Mutating a minibinder against an AraC-type DNA-binding protein

The target is an AraC-type DNA-binding protein from Mucilaginibacter.

Target sequence: MKKRRAFRIPDKLQETYKRAFEGQIKVHFEQVDAQTGNEKFLSELIEYIKQNISNPKLSVETTSREMKMCRVSLYKKLKMLTGKSPVEFIQAIRMQKAAHLLESTEMKINKVASEVGFEAPQYFAKLFKKEYDILSSAYVLFIRKAKTQGNIKYYGLACA

Starting binder: HFSRKEIKEMKEEMLESFEDSLNSIVEEFEKNGGDEEEVVKELALAYKIYKKMFRRMRFRILIA

Backbone model:
Amino acid sequence: MKKRRAFRIPDKLQETYKRAFEGQIKVHFEQVDAQTGNEKFLSELIEYIKQNISNPKLSVETTSREMKMCRVSLYKKLKMLTGKSPVEFIQAIRMQKAAHLLESTEMKINKVASEVGFEAPQYFAKLFKKEYDILSSAYVLFIRKAKTQGNIKYYGLACA
Amino acid sequence: HFSRKEIKEMKEEMLESFEDSLNSIVEEFEKNGGDEEEVVKELALAYKIYKKMFRRMRFRILIA
Repeated sequence: MKKRRAFRIPDKLQETYKRAFEGQIKVHFEQVDAQTGNEKFLSELIEYIKQNISNPKLSVETTSREMKMCRVSLYKKLKMLTGKSPVEFIQAIRMQKAAHLLESTEMKINKVASEVGFEAPQYFAKLFKKEYDILSSAYVLFIRKAKTQGNIKYYGLACA
Repeated sequence: HFSRKEIKEMKEEMLESFEDSLNSIVEEFEKNGGDEEEVVKELALAYKIYKKMFRRMRFRILIA
């Protein structure tokens, strides 16, 4: 007799997640638009980091020297434009590249760490988890499960 | 660099993909008569993954 009203917890939770995610997308898109006004500075900084991403010596000091700014000025400008310190910004770019490599290749995790400038794979794993709240090894397992089940649309931190 | 049109399409594709993921989880539960507690866990995991995918998409657009 019960449950004929069709009020079920999975349906309610599904609707809650749909609305929450729609809200996230709207807010974050508007933030991206506001940041484009300083394109030359960010473009030059990002290009330098990308060209040196695999070099373990890439650092805040080498970056400030390249941009011809003292560390304090670089920190203030980058924090204002992106909400990230220079250390955080460099690491975010490295982590984005790492996630892309894990999704688009069968490269081993230790090799991925090396490709994005880490000499210690254990340290890379710690930072990946800090950035994404999921271990790089768990992420690889999730991606392989999604591919095996034919749920390709669910597999990517880098796919959008 | 992404155009405004490309960014709008990426947003719409991610939202559609998320909705399809949630629908698929609920449909599998209804079809197989599975454990409601397991479905709740799968919905939460999908949401967690898609939030991280969106954060990465935003950053990818910024650094493109």

All structures and binding outcomes described here are computational predictions, and none has been measured.

The first mutant, A44L with Y47K in the binder's second helix, scores below the starting design, which remains the baseline. Binder Tyr47 lies against target Tyr17, Ala20 and Phe21, while Ala44 only grazes Tyr17. The mutant cannot be placed reliably, but lysine is plausibly a poor substitute for a ring on this largely nonpolar patch.

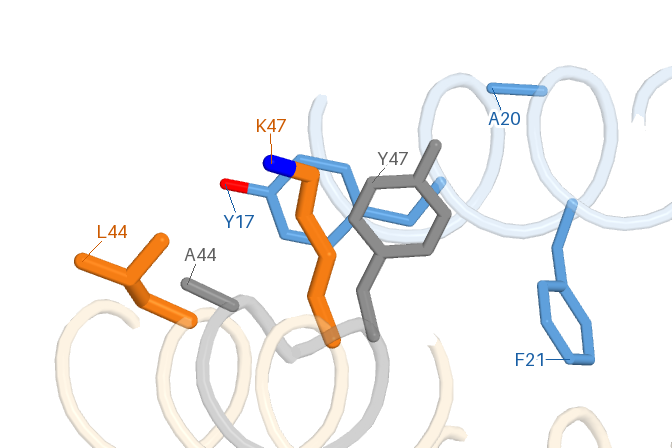
Y47K and A44L near target Tyr17, Ala20 and Phe21, with old side chains gray, new ones orange and target residues blue. In every panel, a dashed line is a polar contact in that particular model; some don't hold up in repeat predictions, and the text doesn't count them.

E30K with A44G scores above the baseline. In the first helix, Glu30 pairs with target Arg8 but also sits near the like-charged Asp11. Lys30 turns that likely repulsion into a salt bridge to Asp11, while Gly44 stays as peripheral as the alanine. Charge reversal is the likelier cause, although the mutations are not separated. Both are carried forward.

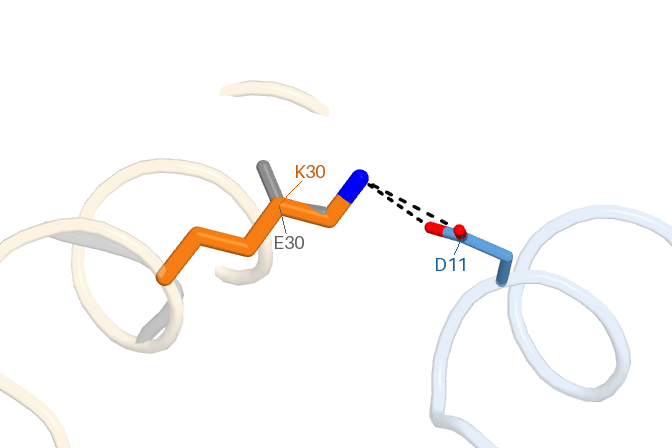
E30K beside target Asp11, with the old binder laid onto the new pose.

F59A with I63A, near the end of the second helix, is predicted to be strongly deleterious. Phe59 nestles among target Lys84, Phe89, Ala92, Ile93 and Gln96, and Ile63 meets target Ile46 and Phe89. No dependable pose emerges for the mutant; two methyl groups probably cover too little of this hydrophobic surface.

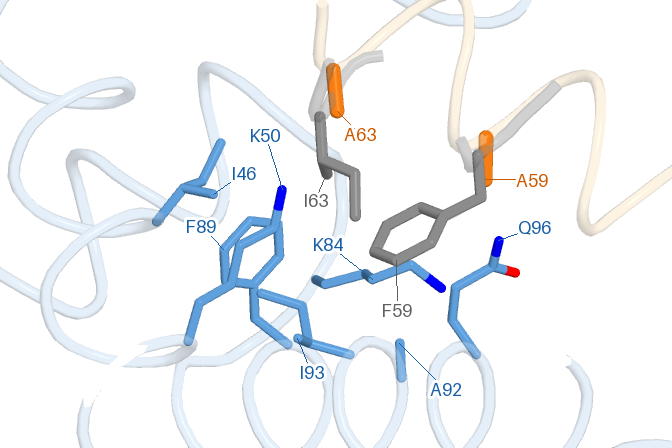
F59A and I63A laid onto the earlier pose, near target Ile46, Phe89, Ala92 and Ile93.

K11F with M53R is predicted to bind much more tightly, and becomes the baseline. In the first helix, Phe11 keeps the lysine's contacts with target Ile25 and Phe29 and adds His28, surroundings that should suit an aromatic ring. Met53 touches target Ile143, whereas Arg53 finds no steady partner. The pose also shifts, bringing binder Arg4 to target Phe29 and Asp33, so the gain cannot be assigned to one side chain.

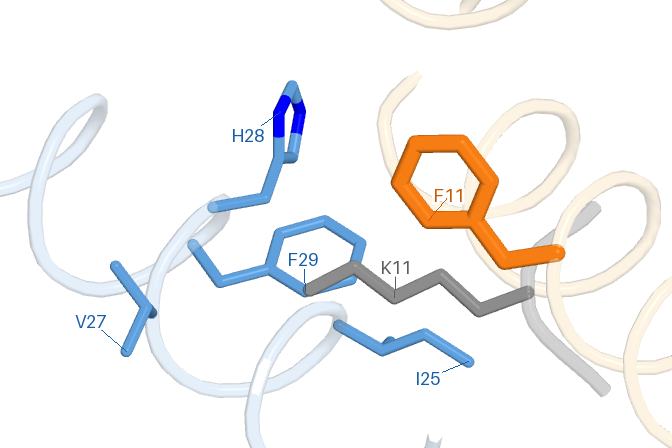
K11F among target Ile25, His28 and Phe29.

F59M with A64R is inferior by the score and is dropped. Met59 still reaches target Lys84, Phe89 and Ala92 but loses Ile93, suggesting that a flexible chain fills the site less well than a ring. At the binder's tip, Ala64 brushes target Lys50, and Arg64 makes no lasting contact.

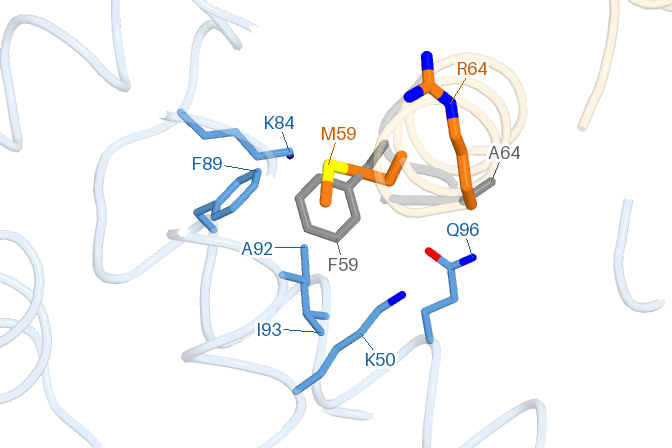
F59M and A64R with target Lys50, Lys84, Phe89, Ala92 and Ile93.

The calculation strongly disfavors E19R with L22S, both in the first helix. Glu19 forms a salt bridge with target Lys18, and Arg19 puts a like charge there instead. Ser22 adds a hydrogen bond to target Gln14, the leucine's neighbor, but offers less nonpolar surface. Repulsion and poorer packing may both contribute.

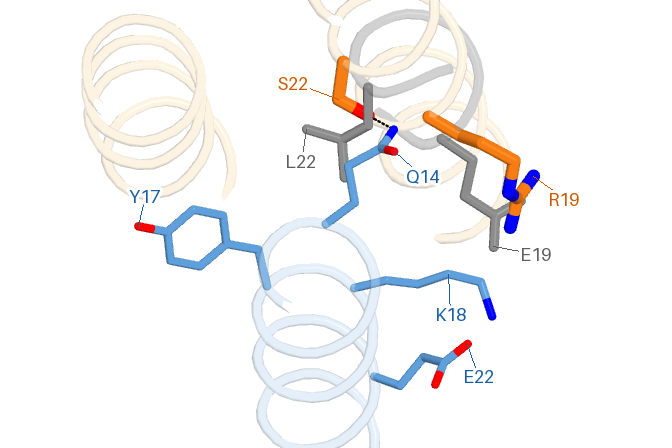
E19R and L22S facing target Gln14, Lys18 and Glu22.

K30W with F59V scores far below the baseline. Trp30 spreads over target Arg5, Arg8 and Asp11, exchanging the lysine's salt bridge for a hydrogen bond. Val59 loses target Phe89 and Ile93, presumably because it is too short. The tryptophan's added contacts do not appear to repay these losses.

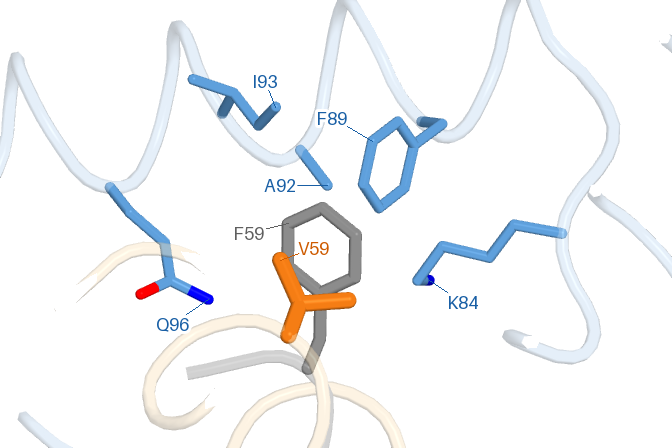
F59V among target Lys84, Phe89, Ala92 and Ile93.

K30T with F59H is predicted to bind much more weakly. Its placement is uncertain, so the explanation rests on chemistry. Threonine cannot reproduce the salt bridge from Lys30 to target Asp11, and histidine is smaller and more polar than the phenylalanine that meets target Phe89 and Ile93.

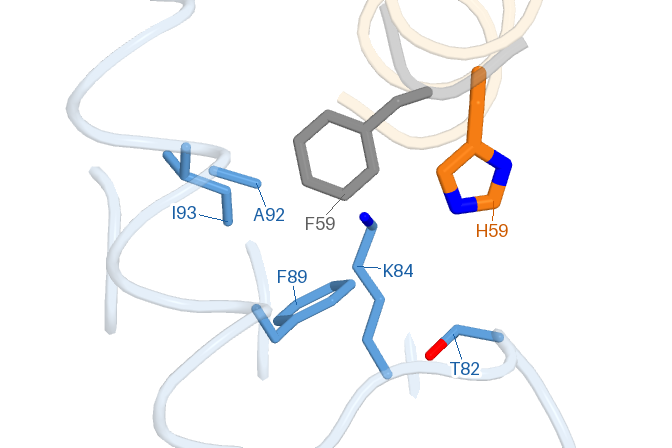
F59H laid onto the earlier pose, near target Lys84, Phe89, Ala92 and Ile93.

R53M with F54A is far inferior by the score. Phe54, in the second helix, spans target Phe21, Gln24 and Ile25, whereas Ala54 reaches only Phe21. The restored Met53 gains a contact with target Leu157. Losing the ring is a plausible cause, though removing Arg53 may also matter.

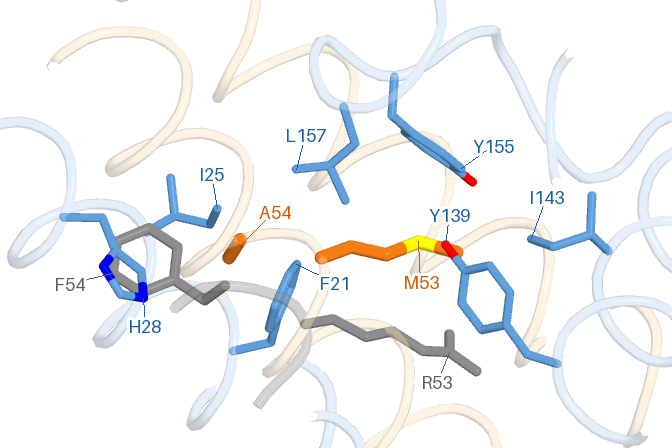
F54A and R53M with target Phe21, Ile25, His28 and Leu157.

R4K with R53I is strongly disfavored by the calculation. Near the binder's N-terminus, Arg4 rests on target Phe29 and pairs with Asp33; Lys4 keeps the charge but hardly reaches Asp33. Arginine's length and flat guanidinium group may therefore count. Ile53 only skims target Tyr155 and Ala158, and its share of the loss is unknown.

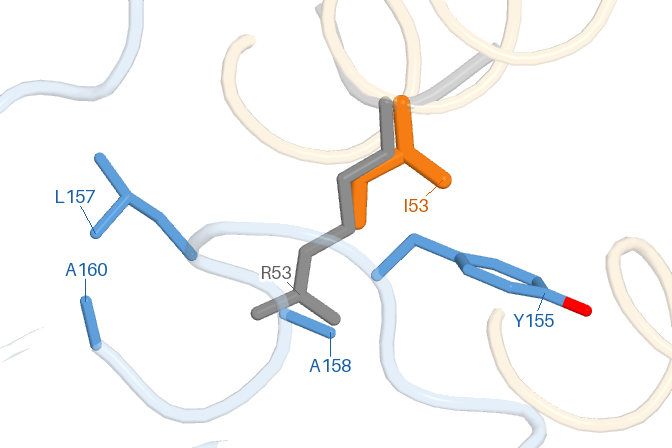
R53I near target Tyr155, Leu157 and Ala158.

E19D with R56Y scores below the baseline. The shorter Asp19 still touches target Lys18 but loses the salt bridge. Arg56, in the second helix, hydrogen-bonds to the backbone of target Glu131, while Tyr56 bonds instead to Gln96 and Cys159 and packs more widely. Binder Lys52 also loses contacts at target Lys130 and Glu131, so the displaced interactions may be worth more than the new ones.

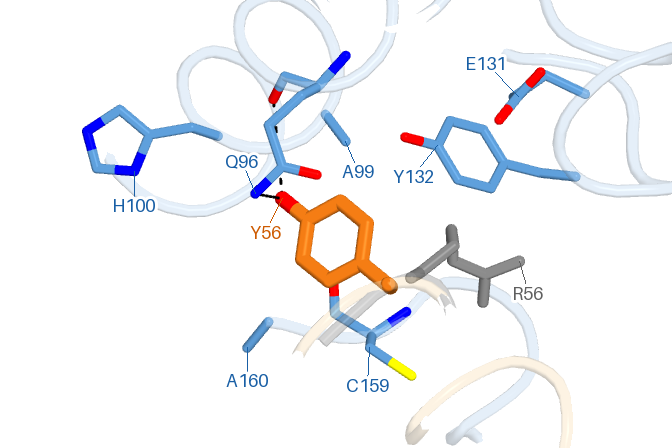
R56Y among target Gln96, Glu131, Tyr132 and Cys159.

F11A with I63V is predicted to be highly deleterious. Ala11 keeps target Phe29 but gives up Ile25 and His28. Val63 retains target Ile46, Ile93 and a backbone hydrogen bond to Lys50, losing Gln96. The larger truncation, at position 11, seems the likelier source of the loss.

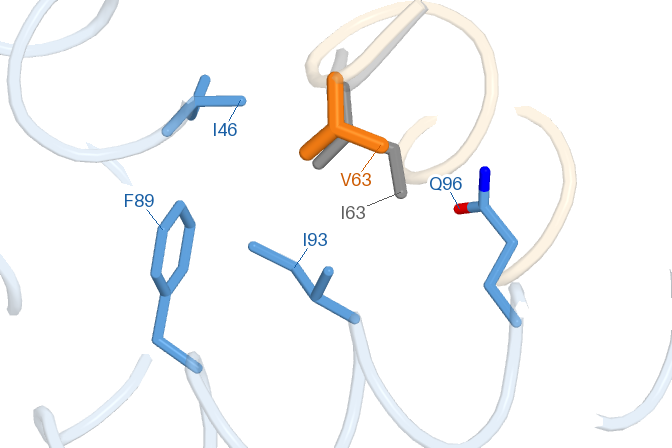
I63V beside target Ile46, Phe89, Ile93 and Gln96.

Much weaker binding is predicted for K51Q with F59Y. Lys51, in the second helix, scarcely meets target Phe21 and Gln24, which directs suspicion toward position 59. A tyrosine hydroxyl may be hard to accommodate near target Phe89, Ala92 and Ile93, but there is no trustworthy pose to confirm this.

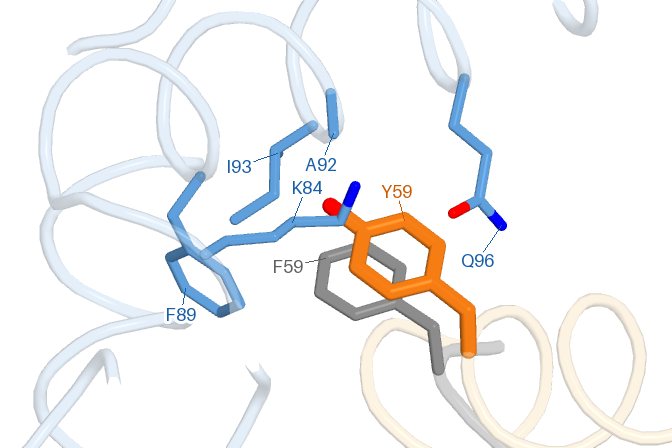
F59Y with target Lys84, Phe89, Ala92 and Ile93.

K52I with R53F scores far below the baseline. Lys52 hydrogen-bonds to the backbone of target Lys130 and Glu131 and forms a salt bridge with Asp133. Ile52 replaces these with packing against target Tyr132 and Ile134, while Phe53 gains target Tyr139, Ile143, Ile152 and Tyr155. Binder Arg56 also lets go of target Glu131. Added hydrophobic contact apparently cannot replace this polar network.

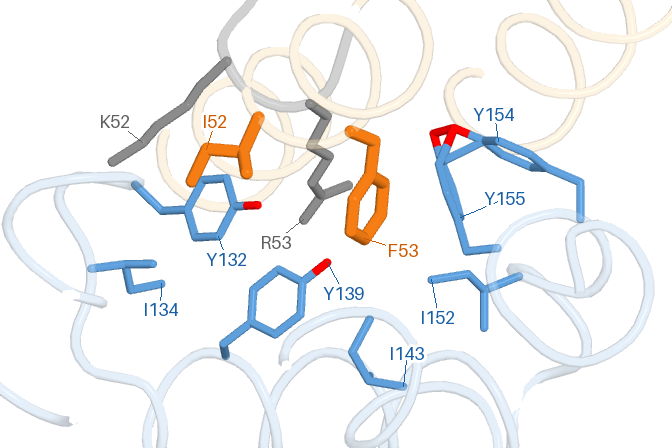
K52I and R53F near target Tyr132, Ile134, Tyr139, Ile143 and Tyr155.

L15R with G44A is favored by the calculation, and both mutations enter the baseline. In the first helix, Leu15 touches target Phe21 and Glu22, whereas Arg15 lies along Phe21 and Ile25, with no salt bridge evident. Position 44 regains its original alanine, still marginal to target Tyr17 but generally better than glycine at supporting a helix. The contacts do not clearly explain the gain.

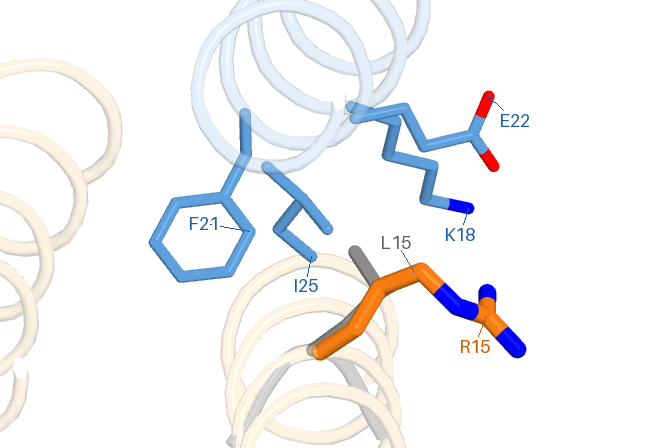
L15R beside target Phe21, Glu22 and Ile25.

F54I with F59I is far inferior by the score. Ile54 keeps target Phe21 and Ile25 and trades Gln24 for His28. Ile59 loses target Ala92 and Ile93 while picking up Gln96. Both sites remain hydrophobic, which suggests that the size or flatness of the ring matters at one or both.

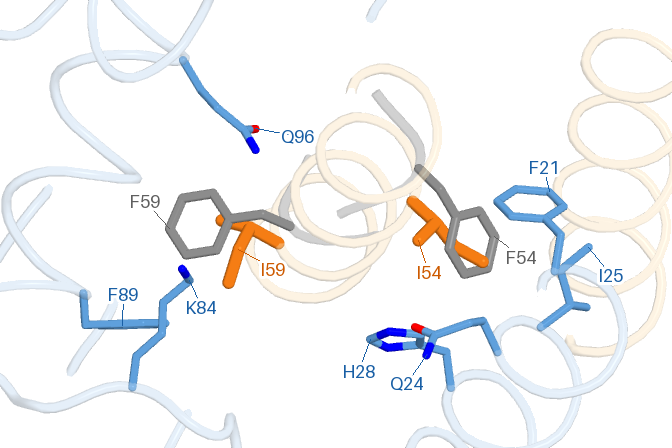
F54I and F59I with target Phe21, Ile25, His28, Lys84 and Phe89.

R56W with F59W is predicted to be strongly deleterious, and its binding geometry is unresolved. Trp56 cannot supply the salt bridge that Arg56 makes with target Glu131 in this baseline, and Trp59 may be too bulky for the site between target Lys84, Phe89, Ala92 and Ile93.

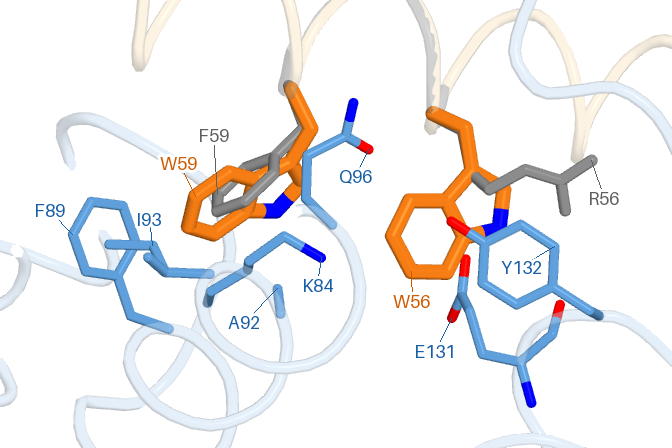
R56W and F59W laid onto the earlier pose, near target Phe89, Ile93, Glu131 and Tyr132.

The calculation heavily disfavors V40D with Y47D, both in the second helix. Asp40 stays against target Leu13, as the valine does, while Asp47 keeps target Tyr17 but loses Ala20 and Phe21. Carboxylates on this nonpolar face probably pay for shedding water without gaining a charged partner.

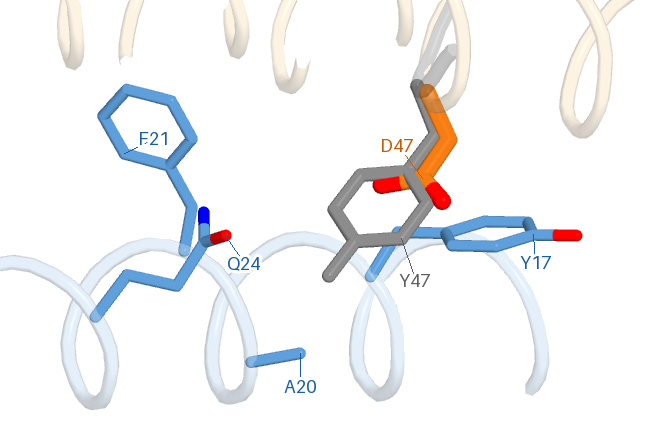
Y47D facing target Tyr17, Ala20 and Phe21.

The best design overall is the baseline reached with L15R and G44A. It differs from the start by K11F, L15R, E30K and M53R, scores far above it, and has a confidently predicted interface.

Final binder: HFSRKEIKEMFEEMRESFEDSLNSIVEEFKKNGGDEEEVVKELALAYKIYKKRFRRMRFRILIA

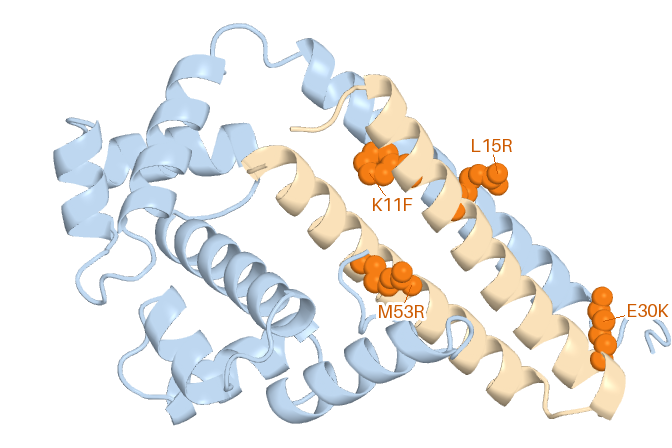
The final complex, with the target pale blue, the binder pale orange and side chains that differ from the start as orange spheres.

The predictions favor a binder that covers this target's nonpolar patches with well-fitted rings, although every mutant carries two mutations and each individual preference is an inference. Binder Phe11, Tyr47 and Phe54 cover the target's helical face from Tyr17 to Phe29, supported by Phe18, Leu22, Val40 and Leu43. Binder Phe59 and Ile63 occupy a second patch around target Ile46, Phe89 and Ile93. Every mutant that replaces Phe59 scores lower, with the one bearing methionine losing least.

Around these patches, the calculation favors charges of suitable sign and reach: binder Arg4 for target Asp33, Glu19 for Lys18, Lys30 for Asp11, and Lys52 and Arg56 for the target segment from Lys130 to Asp133. Arginines at binder positions 15 and 53 accompany predicted gains for less clear reasons. The changes to avoid are shrinking or reshaping the aromatic anchors, putting charge at positions 40 and 47, and trading salt bridges for hydrophobic bulk, even when that bulk touches more of the target.